# Fitting a nanobody to a strand and its loops on a 4,5-dioxygenase

An exposed strand poses a double problem for a binder: its backbone wants precisely placed hydrogen-bond partners, while its greasy side chains want cover. This site on the 4,5-dioxygenase of Bacterioplanes sanyensis had such a strand, with a proline-containing loop beyond it and acidic residues on either side.

Target sequence: MIREDFHAHVYFDLEAIDTARQVNQQAIEQLACARISTLREREVGPHTKPMFEVVFATENREHVVQWLEQNRQGLSVLVHPVTDDDYLAHTDGAVWLGQPLALKLETLR

Starting nanobody: EVQLVESGGGLVQAGGSLRLSCVASGIGASLANMAWYRQPPGNERDWVATINPLLTTYADSVKGRFTVSRDNAKNTLYLQMNSLEPEDTATYYCWDVNRGIWGQGTLVTVSS

Predicted complex (target, then binder):
Amino acid sequence: MIREDFHAHVYFDLEAIDTARQVNQQAIEQLACARISTLREREVGPHTKPMFEVVFATENREHVVQWLEQNRQGLSVLVHPVTDDDYLAHTDGAVWLGQPLALKLETLR
Amino acid sequence: EVQLVESGGGLVQAGGSLRLSCVASGIGASLANMAWYRQPPGNERDWVATINPLLTTYADSVKGRFTVSRDNAKNTLYLQMNSLEPEDTATYYCWDVNRGIWGQGTLVTVSS
Repeated sequence: MIREDFHAHVYFDLEAIDTARQVNQQAIEQLACARISTLREREVGPHTKPMFEVVFATENREHVVQWLEQNRQGLSVLVHPVTDDDYLAHTDGAVWLGQPLALKLETLR
Repeated sequence: EVQLVESGGGLVQAGGSLRLSCVASGIGASLANMAWYRQPPGNERDWVATINPLLTTYADSVKGRFTVSRDNAKNTLYLQMNSLEPEDTATYYCWDVNRGIWGQGTLVTVSS
């Protein structure tokens, strides 16, 4: 079982969905320490673009973040902890790989 | 209220260098999660670089030429721009990622 200590969200525009599919498939093949979701092709929750999700435990954070930085192919990635304070987790608790994107922070209560 | 003020822009010859500054002020000001953007004349704002506690990332067009740094004691974010090209001509903005606050911008003109 993979503990859900962190989420990484890999965002894409629909025009770049083939790139997102490649990154998603590579993550499935190469990040055995993480749970990789399918592509979400519409906005969900606070996310303002399509994305897929990478779930991992704290001990794997350095490896997963390094892998994402090297393999995201220019896609923006939000890395945040999973905590009781979702708003803080997505703001001061989060880091961006690449260009930061707007979030619908009001959805986080 | 947090405010961001950019400075250091100007006219420079191709191949030259400039260092831009972004001073953050006000209650709650922080440089932990910041970005640089630029807006070429007649175009949309383009992402340049992001700095956060883990790493700094750069747009491909500026990698190896631009460097982001910060001085927390002065609440100042820097963009060192080397090997400037006419395509780097733009108004440069700093952006507070978490608060969604933009500075007013500083114009950089690179002549050929």

Numbering ran sequentially along each chain, with no antibody scheme applied. All structures and changes in binding described here were computed, and none was measured.

At the start, the binder's CDR2 lay along the target's Val95–Leu97 strand, hydrogen-bonding to the backbone of Trp96 and Gly98. Framework Trp47 rested against target Gly98 and Gln99, while CDR3 reached target Pro100, Thr91 and Asp92. Each variant was built on the current lead and compared with it.

## Asn98Glu

Asn98Glu, in CDR3, left predicted binding about the same. The asparagine had touched target Thr91 and hydrogen-bonded to Asp92, whereas glutamate put a negative charge beside that aspartate. The contacts did not explain why this cost so little. The starting design remained the lead.

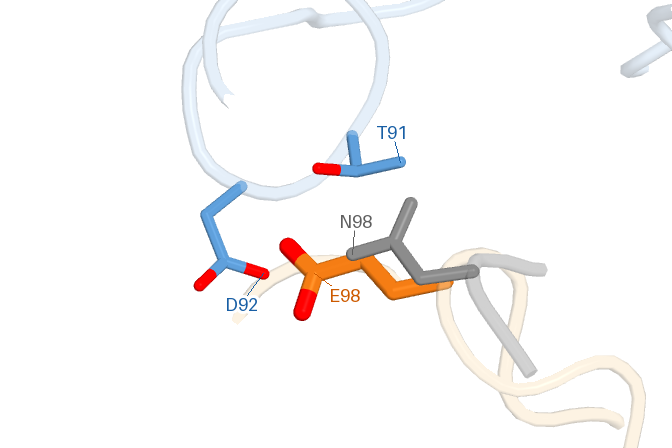
Asn98Glu beside target Thr91 and Asp92, with the old side chain gray, the new one orange and target residues blue. In every panel, a dashed line is a polar contact in that particular model; the discussion ignores those that don't recur across predictions.

## Leu54Ser and Thr57Tyr

These CDR2 replacements together made no appreciable difference to the score. Serine gave up the leucine's contact with target Val95. Tyrosine traded the threonine's bond to the target's Gly98 backbone for one to Glu69, and lay against Leu97 and Gly98. Gains and losses may have cancelled, and neither replacement was kept.

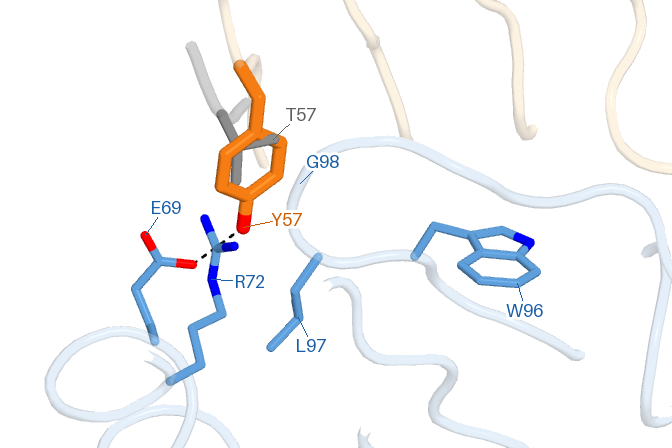
Thr57Tyr with target Glu69, Arg72, Trp96, Leu97 and Gly98.

## Thr57Ile and Asn98Arg

With Thr57Ile in CDR2 and Asn98Arg in CDR3, predicted binding was far weaker. No reliable pose emerged, so the new contacts could not be read. Isoleucine lacks a hydroxyl to offer the target's Gly98 backbone, and arginine, although opposite in charge to target Asp92, may have been too long. Either could have been responsible.

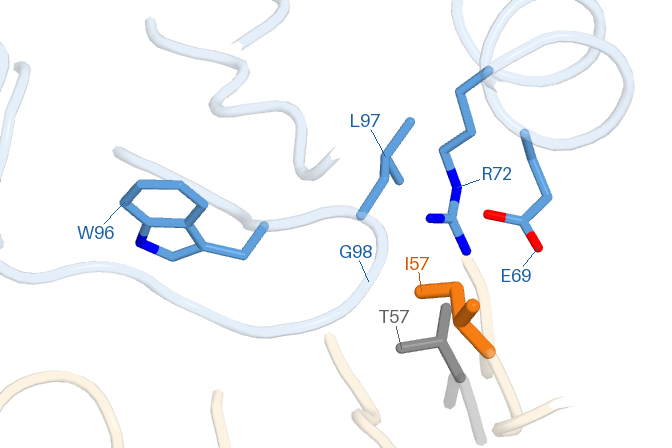
Thr57Ile with target Glu69, Arg72, Trp96, Leu97 and Gly98.

## Ala35Leu and Val97Leu

Ala35Leu in CDR1 and Val97Leu in CDR3 were jointly expected to hurt. The valine had rested against target Pro100, while the alanine had no stable contact. Two larger side chains may have crowded the space for the proline, though the complex was too uncertain to show it.

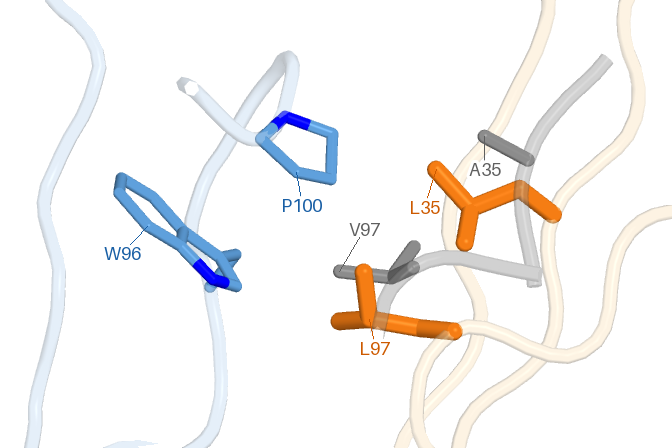
Val97Leu and Ala35Leu near target Trp96 and Pro100.

## Thr50Asn and Asn52Tyr

The modelled interface deteriorated sharply with this CDR2 pair. Thr50 had bonded to the target's Gly98 backbone and touched Pro100; Asn52 had bonded to the Trp96 backbone and touched Val95. The variant could not be placed with confidence. Plausibly, a bulky ring and a different polar group could not reproduce that close fit.

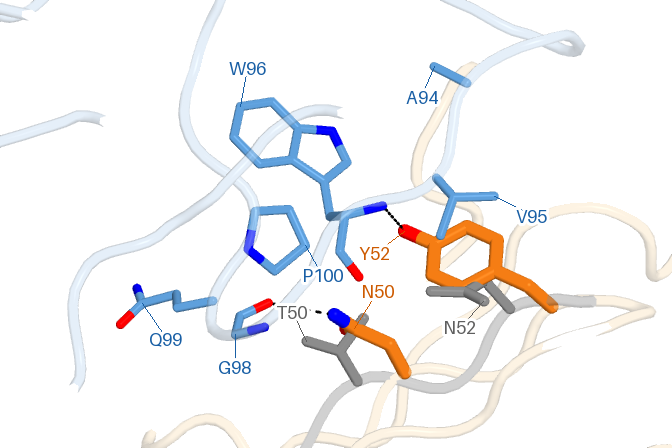
Thr50Asn and Asn52Tyr with target Ala94, Val95, Trp96, Gly98, Gln99 and Pro100.

## Asn98Ser and Gly100Glu

Together, these CDR3 replacements were predicted to boost binding. Serine kept a hydrogen bond to target Asp92 and added one to the Thr91 backbone, and the binder's neighboring Arg99 now formed a salt bridge with Asp92. Glutamate grazed target Ala102, Leu103 and Leu105, where glycine had made no lasting contact. A small hydroxyl may have let the loop settle closer, but the credit belonged to the pair. This became the current lead.

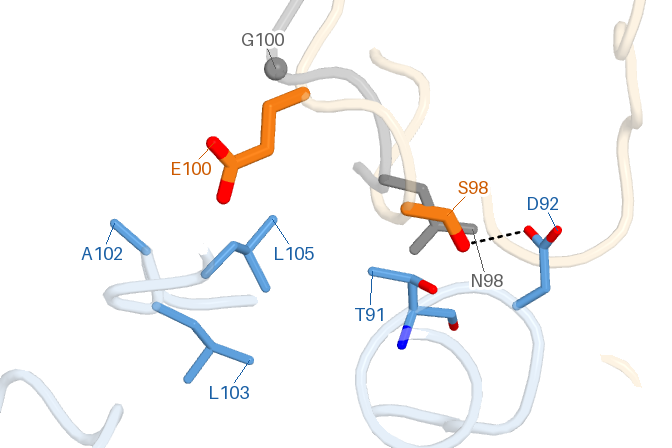
Asn98Ser and Gly100Glu with target Thr91, Asp92, Ala102, Leu103 and Leu105.

## Leu54Phe and Arg99Trp

Combining Leu54Phe in CDR2 with Arg99Trp in CDR3 gave a variant far inferior by the score, with no trustworthy pose. In the lead, Leu54 touched target Val65 and Val95, and Arg99 paired with Asp92. Tryptophan cannot make that salt bridge, a likely cost, although the phenylalanine may have contributed.

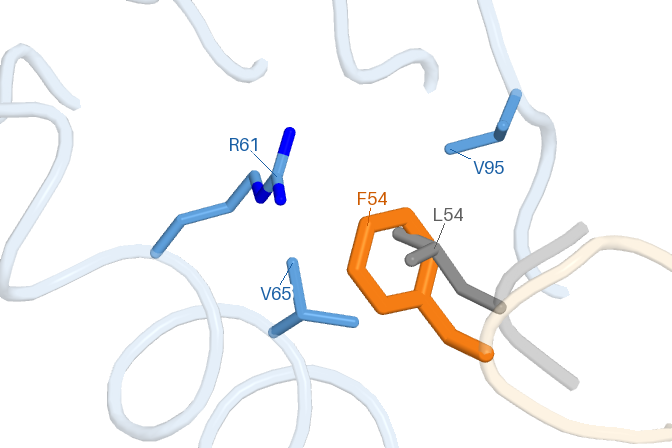
Leu54Phe near target Arg61, Val65 and Val95.

## Thr50Leu

On its own, this CDR2 replacement was predicted to diminish binding. Leucine lay against target Trp96 and Pro100 but could not make the threonine's hydrogen bond to the Gly98 backbone. The binder's Thr57 lost its bond to Gly98 too. The added nonpolar contact apparently did not pay for leaving that backbone without these partners.

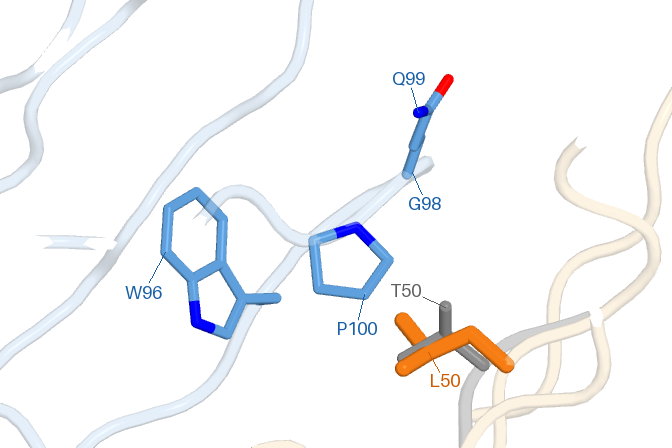
Thr50Leu with target Trp96, Gly98, Gln99 and Pro100.

## Ser98Glu

Predicted binding was weaker with Ser98Glu in CDR3. The serine's bonds to target Thr91 and Asp92 vanished, a carboxylate sat beside the aspartate, and binder Arg99 lost its salt bridge. Glutamate had been tolerated here in the starting design, probably because there was then less of a polar network to disrupt.

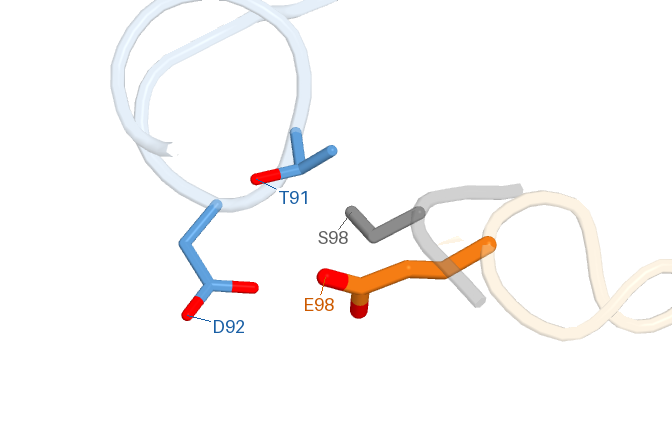
Ser98Glu beside target Thr91 and Asp92.

## Thr50Ser and Leu54Trp

This CDR2 combination was expected to hurt. Tryptophan extended beyond the leucine's partners, target Val65 and Val95, to Phe6, Arg61 and Val79. Serine, however, only brushed target Gly98 and Pro100, without the threonine's backbone bond. Loosening at position 50 may have outweighed the broader contact, or the large ring may itself have fitted poorly.

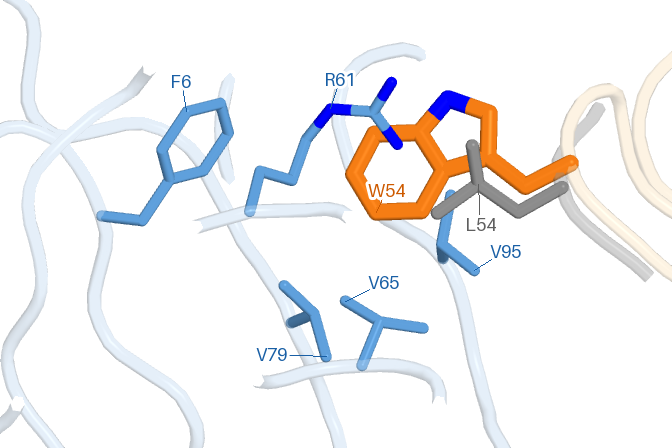
Leu54Trp among target Phe6, Arg61, Val65, Val79 and Val95.

## Leu55Met and Glu100Gly

The modelled interface deteriorated with Leu55Met in CDR2 and Glu100Gly in CDR3. Methionine kept the leucine's contacts with target Glu69 and Leu97. Glycine lost the light contact around target Ala102–Leu105, while binder Ser98 let go of Thr91 and Thr50 left Pro100. This hinted that Glu100 helped position CDR3, although the methionine could not be cleared.

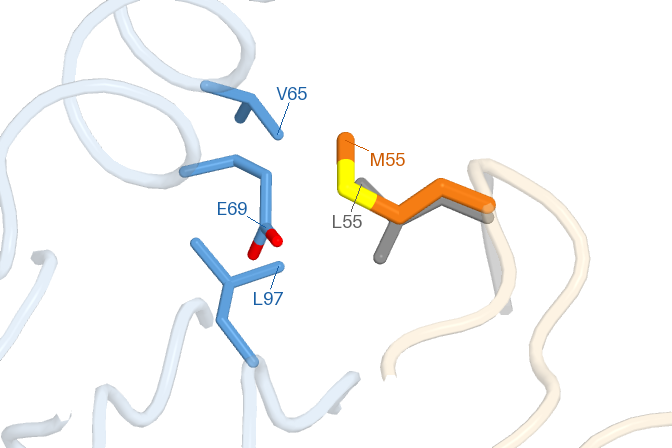
Leu55Met with target Val65, Glu69 and Leu97.

## Thr57Asn

Thr57Asn, in CDR2, made predicted binding stronger. Asparagine preserved the hydrogen bond to the target's Gly98 backbone and added one to Glu69 on the adjacent helix. Binder Glu100 also settled against target Ala102. An amide can span partners that a short hydroxyl cannot, which may explain the gain. The variant became the current lead.

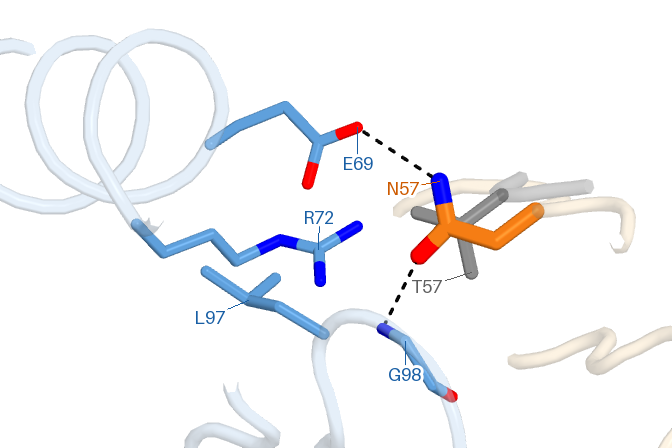
Thr57Asn with target Glu69, Arg72, Leu97 and Gly98.

## Asn33Gly and Asn52Ala

Asn33Gly in CDR1 with Asn52Ala in CDR2 was predicted to diminish binding greatly. Glycine lost the asparagine's faint contacts with target Thr91, Asp92, Ala94 and Val95. Alanine only skimmed the target strand, with no bond to the Trp96 backbone. The binder's Ala35 and Tyr37 also lost hold of target Pro100, suggesting that removing both amides unseated a wider area.

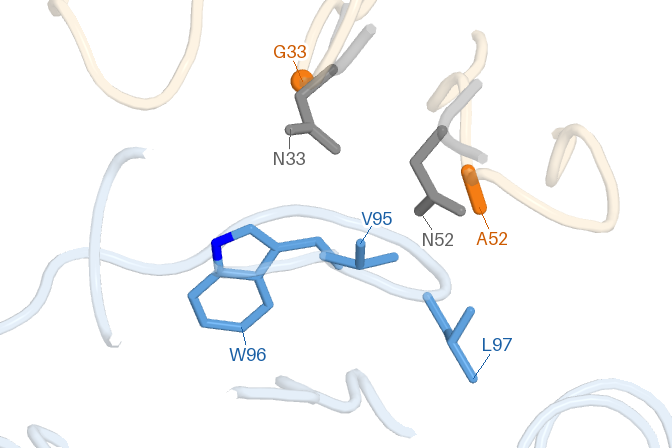
Asn52Ala and Asn33Gly with target Val95, Trp96 and Leu97, the old binder laid onto the new pose.

## Asn57Phe and Trp95Met

Asn57Phe in CDR2 plus Trp95Met in CDR3 proved far inferior by the score. Phenylalanine lay against target Glu69, Leu97 and Gly98 but made none of the asparagine's hydrogen bonds. Methionine lost the tryptophan's contact with target Pro100, which binder Ala35 also left. Lost polar bonds and an uncovered proline were both plausible causes.

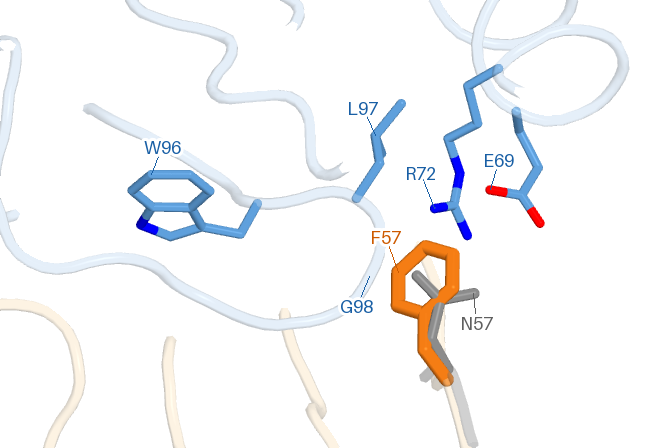
Asn57Phe with target Glu69, Arg72, Trp96, Leu97 and Gly98.

## Leu54Gly

Predicted binding was essentially unchanged by Leu54Gly in CDR2. Contact with target Val95 disappeared, as did binder Asn57's bond to Glu69. In return, binder Asn33 bonded to the backbone of target Thr91 and Ala94, and Ala32 met Asp92. The leucine therefore seemed dispensable, but with no gain the lead retained it.

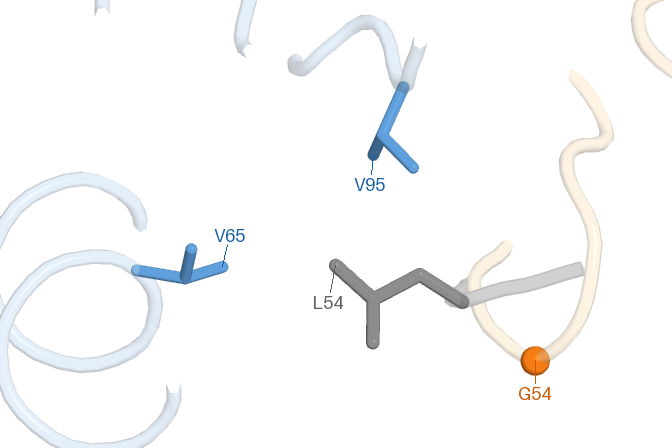
Leu54Gly near target Val65 and Val95.

## Ala35Asp and Asn57Gly

Ala35Asp in CDR1 and Asn57Gly in CDR2 were together expected to hurt badly, and no dependable pose was found. Aspartate put a charge where alanine had touched the nonpolar ring of target Pro100. Glycine removed the amide that had linked target Glu69 and Gly98. Their separate effects could not be resolved.

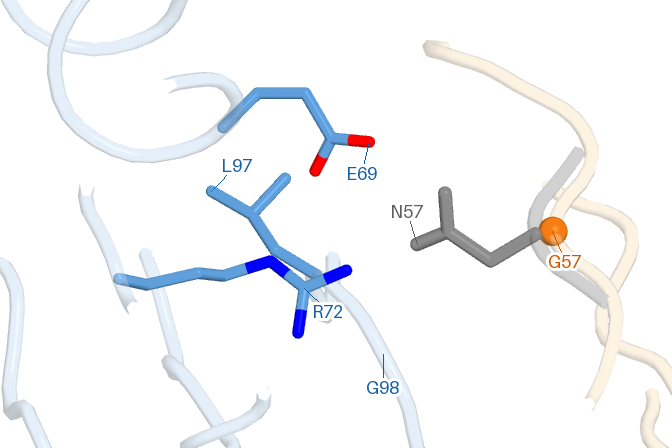
Asn57Gly with target Glu69, Arg72, Leu97 and Gly98, the variant laid onto the earlier design's pose.

## Asn33Gln and Thr50Leu

With Asn33Gln in CDR1 and Thr50Leu in CDR2, the modelled interface improved. Where asparagine had only grazed the target, the longer glutamine bonded to the backbone of Ala94 and Trp96 and lay along the strand. Leucine gave up the bond to target Gly98 but covered Trp96, Leu97 and Pro100.

Thr50Leu alone had been predicted to hurt an earlier lead. Here Asn57 held on to target Gly98 and Gln33 added backbone bonds, which may have made the trade affordable. Glutamine was never tried alone, so the gain could not be apportioned. Both replacements were kept.

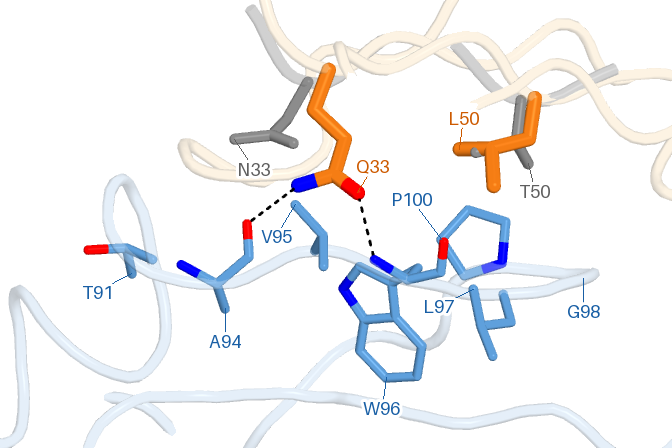
Thr50Leu and Asn33Gln with target Thr91, Ala94, Val95, Trp96, Leu97, Gly98 and Pro100.

## The resulting design

That last variant was the best overall, carrying Asn33Gln, Thr50Leu, Thr57Asn, Asn98Ser and Gly100Glu. Its interface was modelled with confidence, and its predicted binding was far stronger than that of the starting nanobody.

Final sequence: EVQLVESGGGLVQAGGSLRLSCVASGIGASLAQMAWYRQPPGNERDWVALINPLLTNYADSVKGRFTVSRDNAKNTLYLQMNSLEPEDTATYYCWDVSREIWGQGTLVTVSS

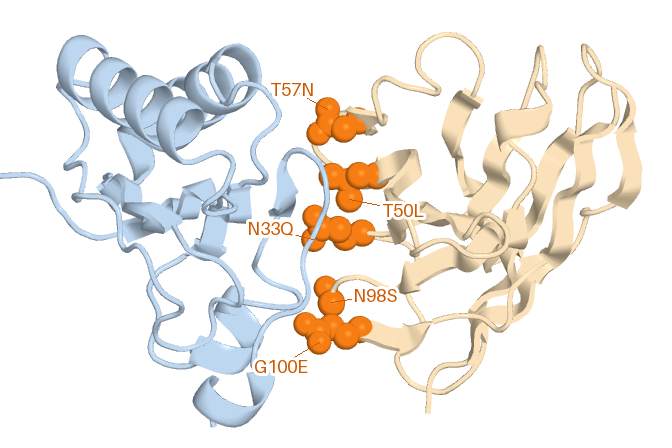
The whole final complex, with the target pale blue, the binder pale orange and side chains that differ from the start as orange spheres.

## What this target wants from a binder

The predictions favored amides along the target's exposed backbone. Binder Gln33 and Asn52 served the Ala94–Trp96 stretch, while Asn57 joined Gly98 to Glu69 and, in the final model, Arg72. Framework Tyr37 supplied a hydrogen bond to the target's Pro100 backbone.

Around that proline, they favored a snug nonpolar lining of binder Ala35, Trp47, Leu50, Trp95 and Val97, with Leu50 succeeding only alongside Gln33 and Asn57. At target Asp92, the preferred arrangement was a small hydroxyl at binder position 98 and a positive charge at 99. Binder Glu100 reached the far end of the site, at target Ala102, Leu103 and Leu105. Binder position 54 needed little, since even glycine was tolerated.

The predictions argued against a glutamate at binder position 98 once the network around target Asp92 had formed. With less certainty, because the replacements came in pairs, they also disfavored extra bulk or charge at position 35, removal of Asn52, Trp95 or Arg99, and a side chain at 57 unable to hydrogen-bond. Broader nonpolar contact was generally a poor exchange for a bond to the target's backbone unless other residues kept that backbone engaged.